# A minibinder against a bacterial DUF559 domain-containing protein

Target, a DUF559 domain-containing protein from Bacteria: MGHMEVDFLCEALRLVLELDGQQHLADADAYRRDRRKDALLQQHGYFILRFLAQDAAKHLDRVLDNILGVLVSRRNKL

Starting binder: MAERLLDMLIELAEELKAGRRSDEEVKEKIKRLARMAEEEAGVKFRYRRYRDDRAYLVAVLAFLTIMVIYILEREERRRR

Co-folded model of the target and the binder:
Amino acid sequence: MGHMEVDFLCEALRLVLELDGQQHLADADAYRRDRRKDALLQQHGYFILRFLAQDAAKHLDRVLDNILGVLVSRRNKL
Amino acid sequence: MAERLLDMLIELAEELKAGRRSDEEVKEKIKRLARMAEEEAGVKFRYRRYRDDRAYLVAVLAFLTIMVIYILEREERRRR
Repeated sequence: MGHMEVDFLCEALRLVLELDGQQHLADADAYRRDRRKDALLQQHGYFILRFLAQDAAKHLDRVLDNILGVLVSRRNKL
Repeated sequence: MAERLLDMLIELAEELKAGRRSDEEVKEKIKRLARMAEEEAGVKFRYRRYRDDRAYLVAVLAFLTIMVIYILEREERRRR
């Protein structure tokens, strides 16, 4: 049972994805809650990918190129 | 098989980069791919709708990529 809200969760991998809105940058209480949430997840062995939606939008092509590079590299090893 | 999931991810990443498909079409393909990954690996993929934009789609694609790589590595270990 998950007591914390996360954007995406794969329990078998203990993998969490968080996509944060811009308001978290301007709110010190939200920032501290995010740090506490990250620490609790890490204590329980979760790997956390955290993105700011604004940063992902600015660098979309770079992120896609990286994803493609990883995928193609893995495919070639098969 | 995880190899098939890998091929589908490559195709989807290329489509998203080229802009050949609408964001709604990409979203539906991602949902289908996530269901296939759950069936193949016995993992649960939970997500909440946040926004229907390209940053969201790219983030979910990165997440699915990590899942598929894990499935492939797990399968390789089992076959040894």

All structures and effects described here come from computation, and none has been measured in an experiment.

## The target's strands and the neighboring helix

Step 1 introduces p.Arg46Ser/p.Val60Phe, which is computed to be favorable and becomes the current lead. In the binder's loop, Ser46 gives up arginine's packing against target Leu9 but keeps the backbone hydrogen bond to it, which needs no particular side chain. In helix 3, Phe60 meets target Phe8 as valine did, now offering an aromatic ring. Binder Arg48 and Arg54 also gain salt bridges to target Asp7 and Asp61, respectively, so the benefit has several possible sources.

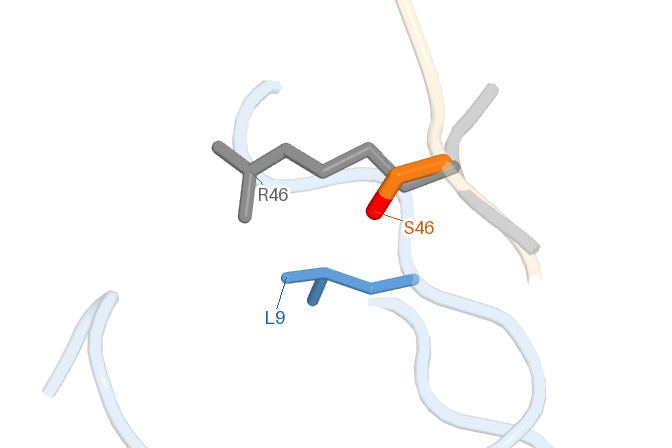
Close-up of p.Arg46Ser beside target Leu9, with the old side chain gray, the new one orange and target residues blue. Each close-up shows one of several predicted models, with close polar atoms joined by dashes; a bond that most other predictions lack is treated as absent in the text.

Step 2, p.Phe63Met/p.Glu76Lys, is expected to hurt and is dropped. The mutant cannot be placed reliably on the target, so only the old contacts offer clues. In the lead, binder Phe63 covers target Phe8, Leu9, Cys10, Leu15 and Leu17, while binder Glu76 pairs with target Arg74. Losing the broad ring or reversing the charge could each be responsible.

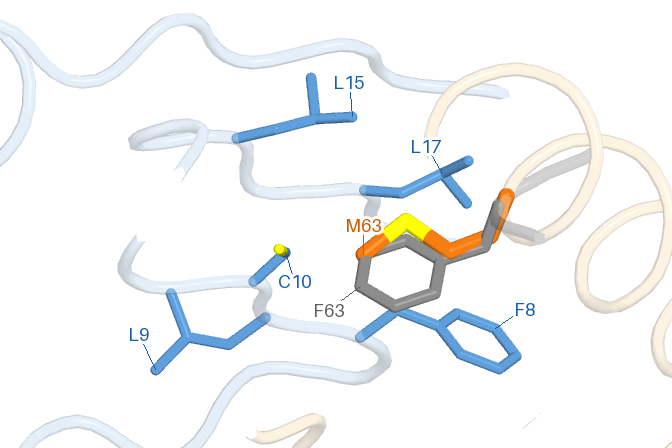
The p.Phe63Met mutation with target Phe8, Leu9, Cys10, Leu15 and Leu17.

In step 3, p.Ile10Thr/p.Val58Ser is computed to be unfavorable and is discarded. Its binding mode is also uncertain. The lead's Ile10, in helix 1, rests on target Leu71, Val72 and Arg75, and its Val58, in helix 3, on target Leu60, Val63 and Leu64. Small hydroxyl-bearing side chains probably suit these largely nonpolar surfaces poorly.

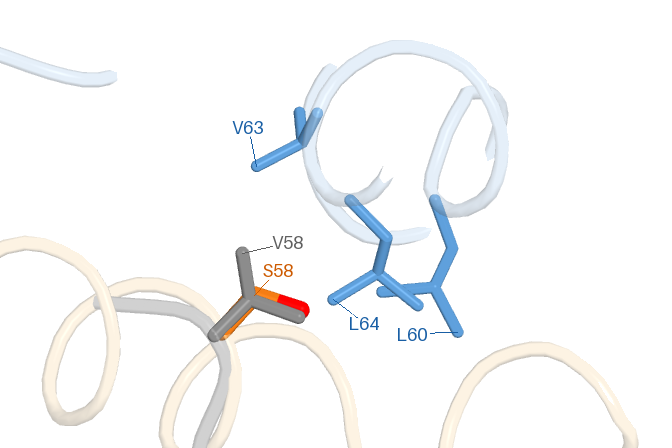
The p.Val58Ser mutation beside target Leu60, Val63 and Leu64.

Step 4 brings p.Phe45Ile/p.Tyr50Arg/p.Met67Ile, which is expected to help and gives the new lead. Binder Ile45 trades packing on target Cys10 for a light touch on Leu9. Binder Arg50 grazes target Asp7, where tyrosine had no stable partner, and binder Ile67 brushes target Cys10 and Leu15 as well as Leu13. These contacts are faint and others are lost, so they do not readily explain the gain.

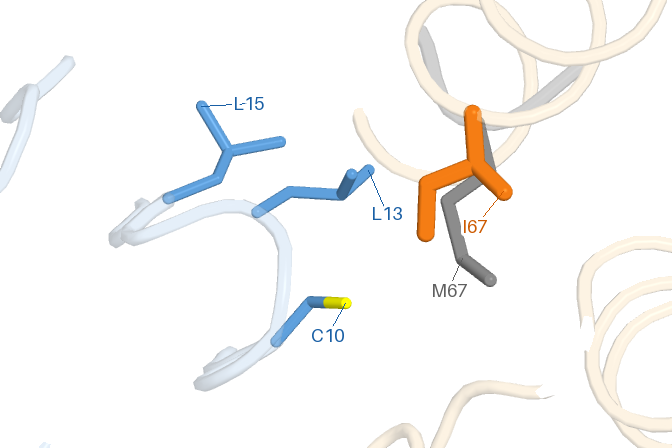
The p.Met67Ile mutation near target Cys10, Leu13 and Leu15.

For step 5, p.Leu6Trp/p.Arg50Ala/p.Val58Trp, the computed effect is unfavorable, and the lead stands. Binder Trp6 keeps target Leu71 and Arg74 but exchanges Arg75 for Leu78, and binder Ala50 no longer reaches target Asp7. Binder Trp58 adds target Ile67 to valine's partners, while binder Thr65 leaves target Leu71. The bulky rings may hold the helices apart despite making contacts of their own.

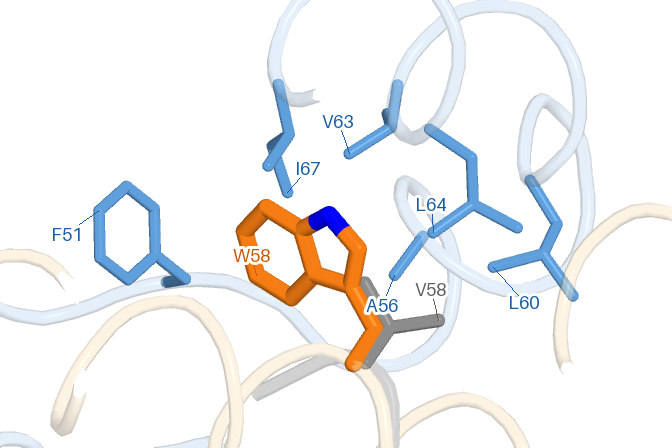
The p.Val58Trp mutation among target Phe51, Ala56, Leu60, Val63, Leu64 and Ile67.

Step 6 tests p.Val58Ala/p.Ala62Leu. The pair is computed to be favorable and is carried forward. Binder Ala58 only skims the target helix, but Leu62, a turn further along, extends from target Phe51 to Leu17 and Ile67. Moving bulk from position 58 to 62 plausibly fills the hydrophobic space between the target's strands and helix better, though neither mutation is tested alone.

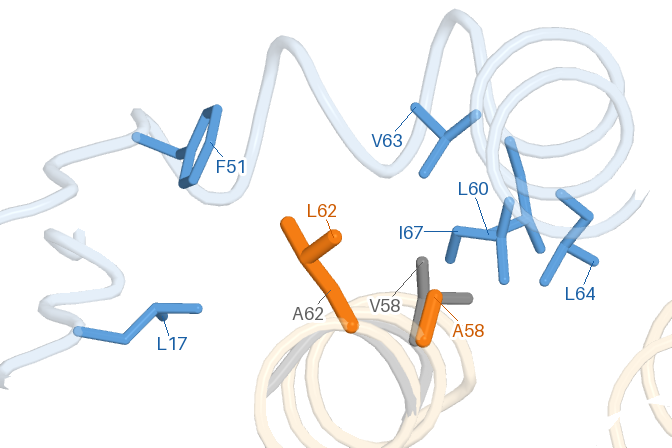
The p.Val58Ala/p.Ala62Leu pair with target Leu17, Phe51, Leu60, Val63, Leu64 and Ile67.

## The strand edge and the flanking helical contacts

Step 7, p.Asp7Glu/p.Arg48Lys, is computed to be roughly neutral and is not adopted. Binder Glu7 preserves the salt bridge to target Arg75. Binder Lys48 replaces arginine's salt bridges to target Glu5 and Asp7 with packing along Glu5, Val6 and Asp7, while the backbone hydrogen bond to Asp7 survives. That backbone pairing may matter more than which basic residue supplies it.

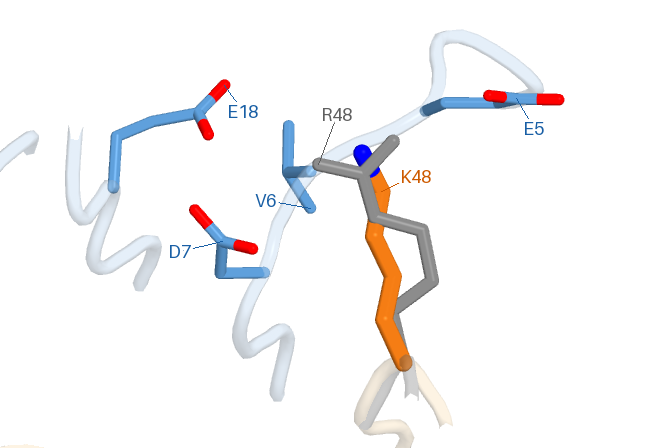
The p.Arg48Lys mutation with target Glu5, Val6, Asp7 and Glu18.

In step 8, p.Leu9Lys/p.Ala55Gly/p.Leu72Phe is expected to hurt considerably and is rejected. Binder Lys9 loses leucine's contact with target Leu71, and binder Gly55 only brushes target Ala56, Ala57 and their neighbors. Binder Phe72 still lies against target Arg74. Helix 1 also sheds contacts with target Arg74, Arg75 and Leu78. Both the charge at a hydrophobic position and the helix-loosening glycine are plausible causes.

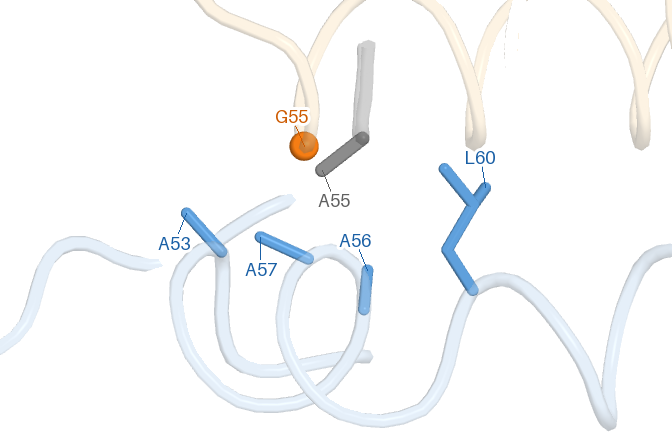
The p.Ala55Gly mutation near target Ala53, Ala56, Ala57 and Leu60.

The computed effect of step 9, p.Ile10Met/p.Lys17Arg, is unfavorable, leaving the current lead in place. Binder Met10 reaches target Leu68 and Arg75 in addition to Leu71. Binder Arg17 reproduces lysine's packing on target Leu64 and its salt bridge to Asp65. The contacts do not account for the setback, although ordering a flexible methionine could carry a cost.

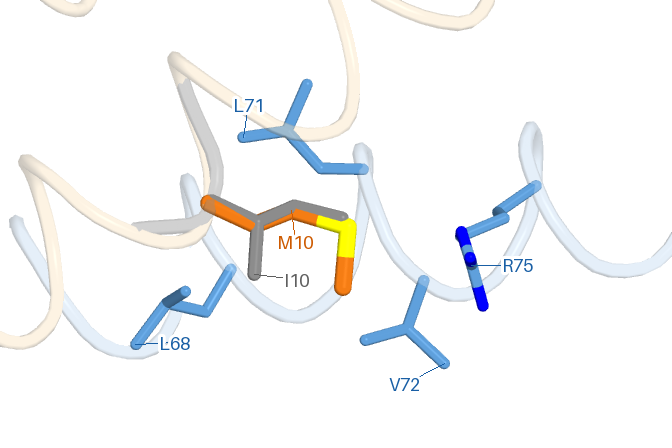
The p.Ile10Met mutation beside target Leu68, Leu71, Val72 and Arg75.

Step 10 combines p.Ser46Arg/p.Phe63Lys, is computed to be strongly unfavorable, and is dropped. No dependable bound structure emerges. Arginine at binder position 46 is compatible with the backbone bond to target Leu9 in the starting design, so suspicion falls on Lys63. It would put a charge where the phenylalanine covers the target's hydrophobic strand surface, including Phe8, Leu15 and Leu17.

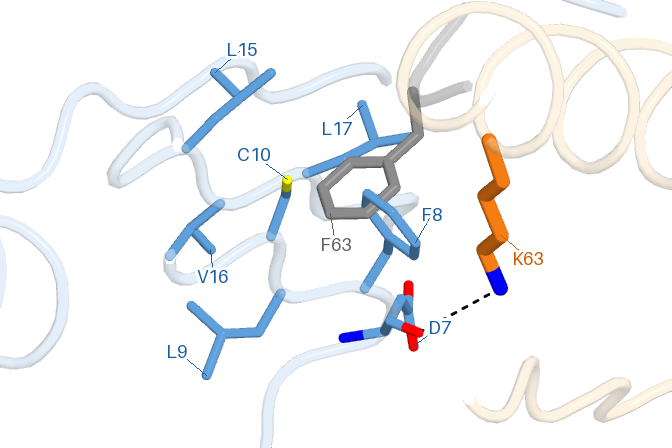
The p.Phe63Lys mutation with target Asp7, Phe8, Leu9, Cys10, Leu15, Val16 and Leu17.

With step 11 comes p.Asp7Glu/p.Ala55Val/p.Leu61Ile, which is expected to help and becomes the current lead. Binder Val55 keeps target Ala56 and Ala57 and adds Leu19 and Ala53. Binder Glu7 holds the salt bridge to target Arg75, and binder Ile61 shifts a marginal contact from target Leu64 to Ile67. Since Glu7 was part of the neutral step 7, valine's fuller packing is the likeliest contributor.

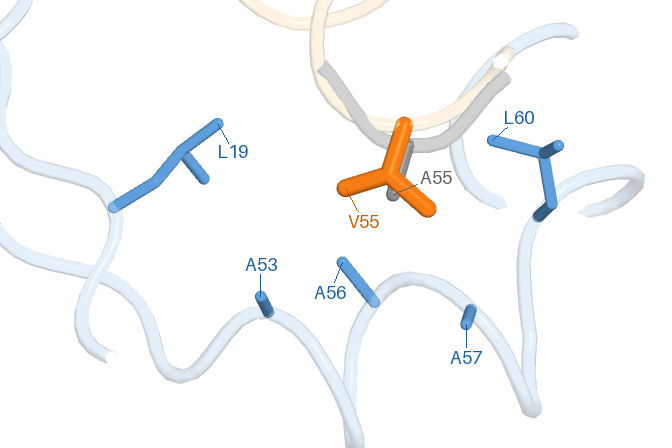
The p.Ala55Val mutation among target Leu19, Ala53, Ala56, Ala57 and Leu60.

Step 12, p.Arg48Lys/p.Phe60Leu/p.Ile67Glu, is expected to hurt a great deal and is set aside. Binder Lys48 keeps the backbone bond to target Asp7 and forms a salt bridge to Glu5, and binder Leu60 still meets target Phe8. Binder Glu67 packs on target Cys10 but leaves Leu13 and Leu15, while binder Val43 loses target Cys10 and Ala12. Lysine was tolerated in step 7, which points toward the acid on a nonpolar patch or the missing ring at position 60.

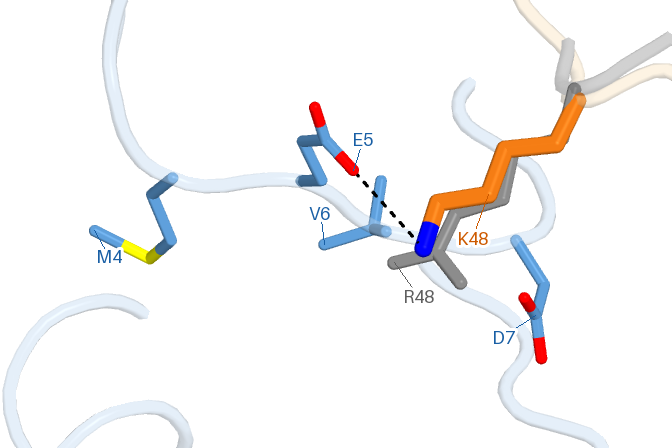
The p.Arg48Lys mutation alongside target Met4, Glu5, Val6 and Asp7.

In step 13, p.Arg48Lys/p.Arg51Pro/p.Ile66Pro is computed to be unfavorable and is not kept. Binder Lys48 again retains its backbone bond, and binder position 51 has no lasting target contact before or after. Binder Pro66 still touches target Leu15, but proline cannot donate a helical backbone hydrogen bond. A distorted helix 3 could explain why binder Val55 loses target Leu19 and binder Ala59 loses target Phe8.

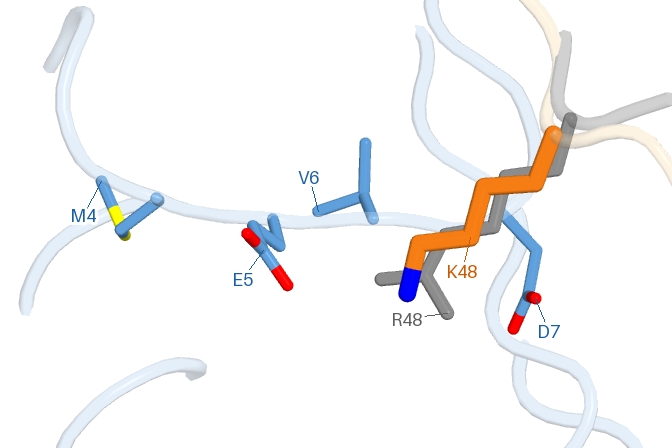
The p.Arg48Lys mutation with the target stretch from Met4 to Asp7.

## The periphery and the helical faces

Step 14 makes p.Met1Pro/p.Glu28Arg/p.Ala41Gly. It is computed to be favorable and takes over as the lead. Neither the old nor the new residues, at the binder's N-terminus and in helix 2, contact the target steadily. Elsewhere, binder Ile67 settles against target Cys10 and binder Ile69 against target Arg74. The effect is presumably indirect, and the contacts do not reveal its origin.

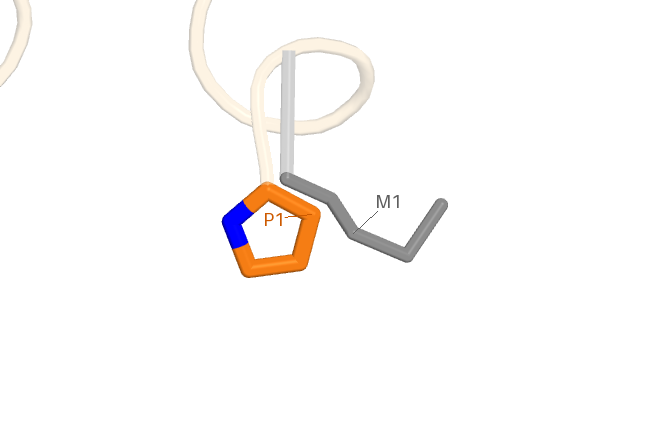
The p.Met1Pro mutation, with no target residue close enough to be drawn.

Step 15, p.Glu3Met/p.Ile69Val/p.Glu73Pro, is computed to be highly unfavorable and is discarded. Binder Met3 adds target Arg75 to its Leu78 contact. Binder Val69 gains target Val70 and a hydrogen bond involving the backbone with target Arg74, which Pro73 only grazes, as glutamate did. However, binder Tyr70 leaves target Leu13, and binder Leu72 and Glu76 both lose target Arg74. Proline probably disrupts the end of helix 3.

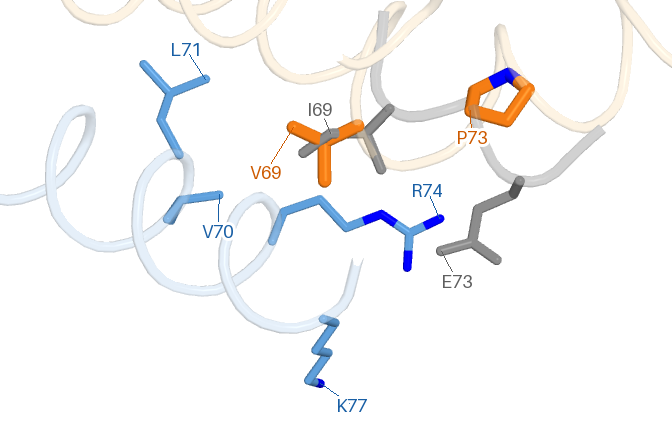
The p.Ile69Val/p.Glu73Pro mutations near target Val70, Leu71, Arg74 and Lys77.

The mutations of step 16, p.Glu14Asp/p.Tyr56Asp/p.Phe63Leu, are expected to hurt severely, and the lead is unchanged. Binder Asp14 has only a weak hold on target Leu68, as does binder Asp56 on target Phe8 and Leu19. Binder Leu63 keeps target Phe8, Leu15 and Leu17 but loses Leu9, Cys10 and Val16. Each mutation thins the packing, and the aspartates also lie beside hydrophobic residues, so the penalty may be shared.

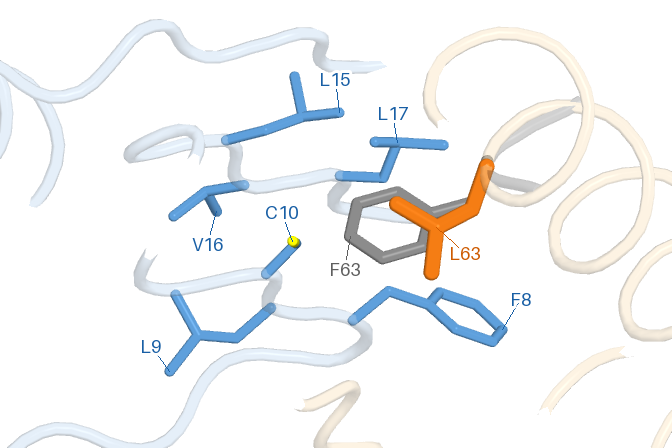
The p.Phe63Leu mutation with target Phe8, Leu9, Cys10, Leu15, Val16 and Leu17.

Step 17 applies p.Leu6Phe/p.Ile10Met/p.Glu73Ser, which is computed to be very unfavorable and is rejected. Binder Phe6 and Met10 keep their predecessors' partners around target Leu71 and Arg75. Binder Ser73 gains a hydrogen bond to target Arg74, while binder Leu72 loses its packing there. Such modest contact changes do not explain so large a drop, though an aromatic at position 6 and methionine at 10 have each appeared in an earlier unfavorable step.

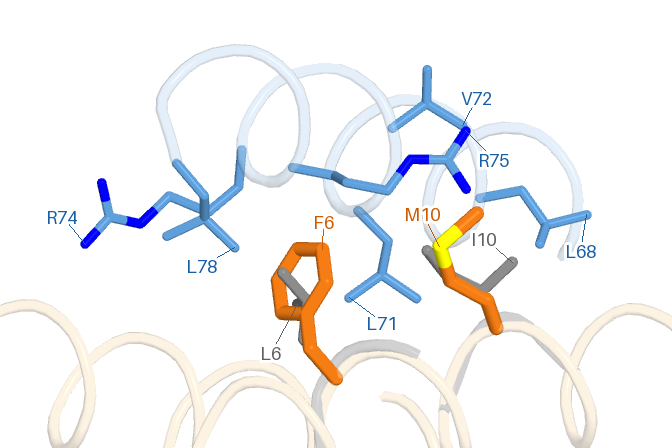
The p.Leu6Phe/p.Ile10Met mutations beside target Leu68, Leu71, Val72, Arg74, Arg75 and Leu78.

In step 18, p.Ser46Leu/p.Arg50Asn is expected to make little difference and is not carried forward. Binder Leu46 keeps the backbone bond to target Leu9 and adds packing on Met1 and Leu9. Binder Asn50 gives up arginine's salt bridge to target Asp7. The gain and loss may cancel, or both may be minor.

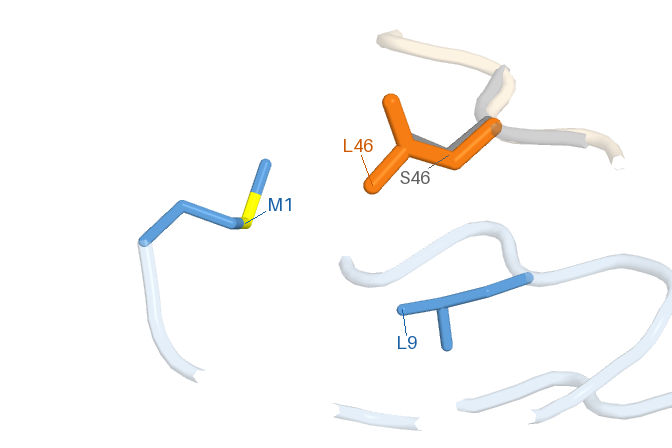
The p.Ser46Leu mutation with target Met1 and Leu9.

## What this target wants from a binder

The best design is the lead from step 14, which also carries the mutations of steps 1, 4, 6 and 11. It is predicted to be far better than the starting binder, and its interface is modelled with confidence.

Final binder: PAERLLEMLIELAEELKAGRRSDEEVKRKIKRLARMAEEEGGVKISYRRRRDDRVYLAAFILFLTIIVIYILEREERRRR

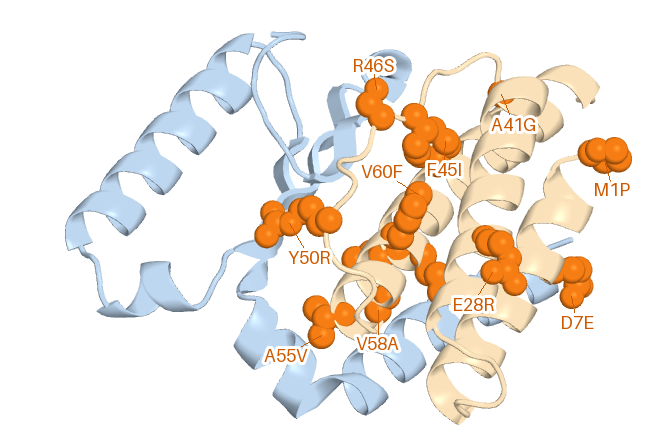
The whole final complex, with the target pale blue, the binder pale orange and the side chains that differ from the start shown as orange spheres.

The predictions favor a hydrophobic face on binder helix 3, with aromatic Tyr56, Phe60 and Phe63 around target Phe8. Every combination that replaces Phe63 fares worse. They also favor Val55 against target Leu19 and Ala53, a small Ala58 paired with a Leu62 that reaches target Leu17, Phe51 and Ile67, and a nonpolar residue at position 67 by target Cys10.

On binder helix 1, the predictions favor aliphatic Leu6, Leu9 and Ile10 around target Leu71. Complementary charges border this core, with binder Glu7, Lys17 and Glu76 facing target Arg75, Asp65 and Arg74, respectively. In the binder's loop, positions 46 and 48 make backbone hydrogen bonds to target Leu9 and Asp7 and appear more tolerant of side-chain changes, with a basic residue at 48 suiting the acidic strand edge.

The predictions argue against charged or small polar residues on the hydrophobic faces, proline or glycine within helix 3, large rings at binder positions 6 and 58, and methionine at 10. Because every step combines mutations, these preferences for individual positions remain inferences.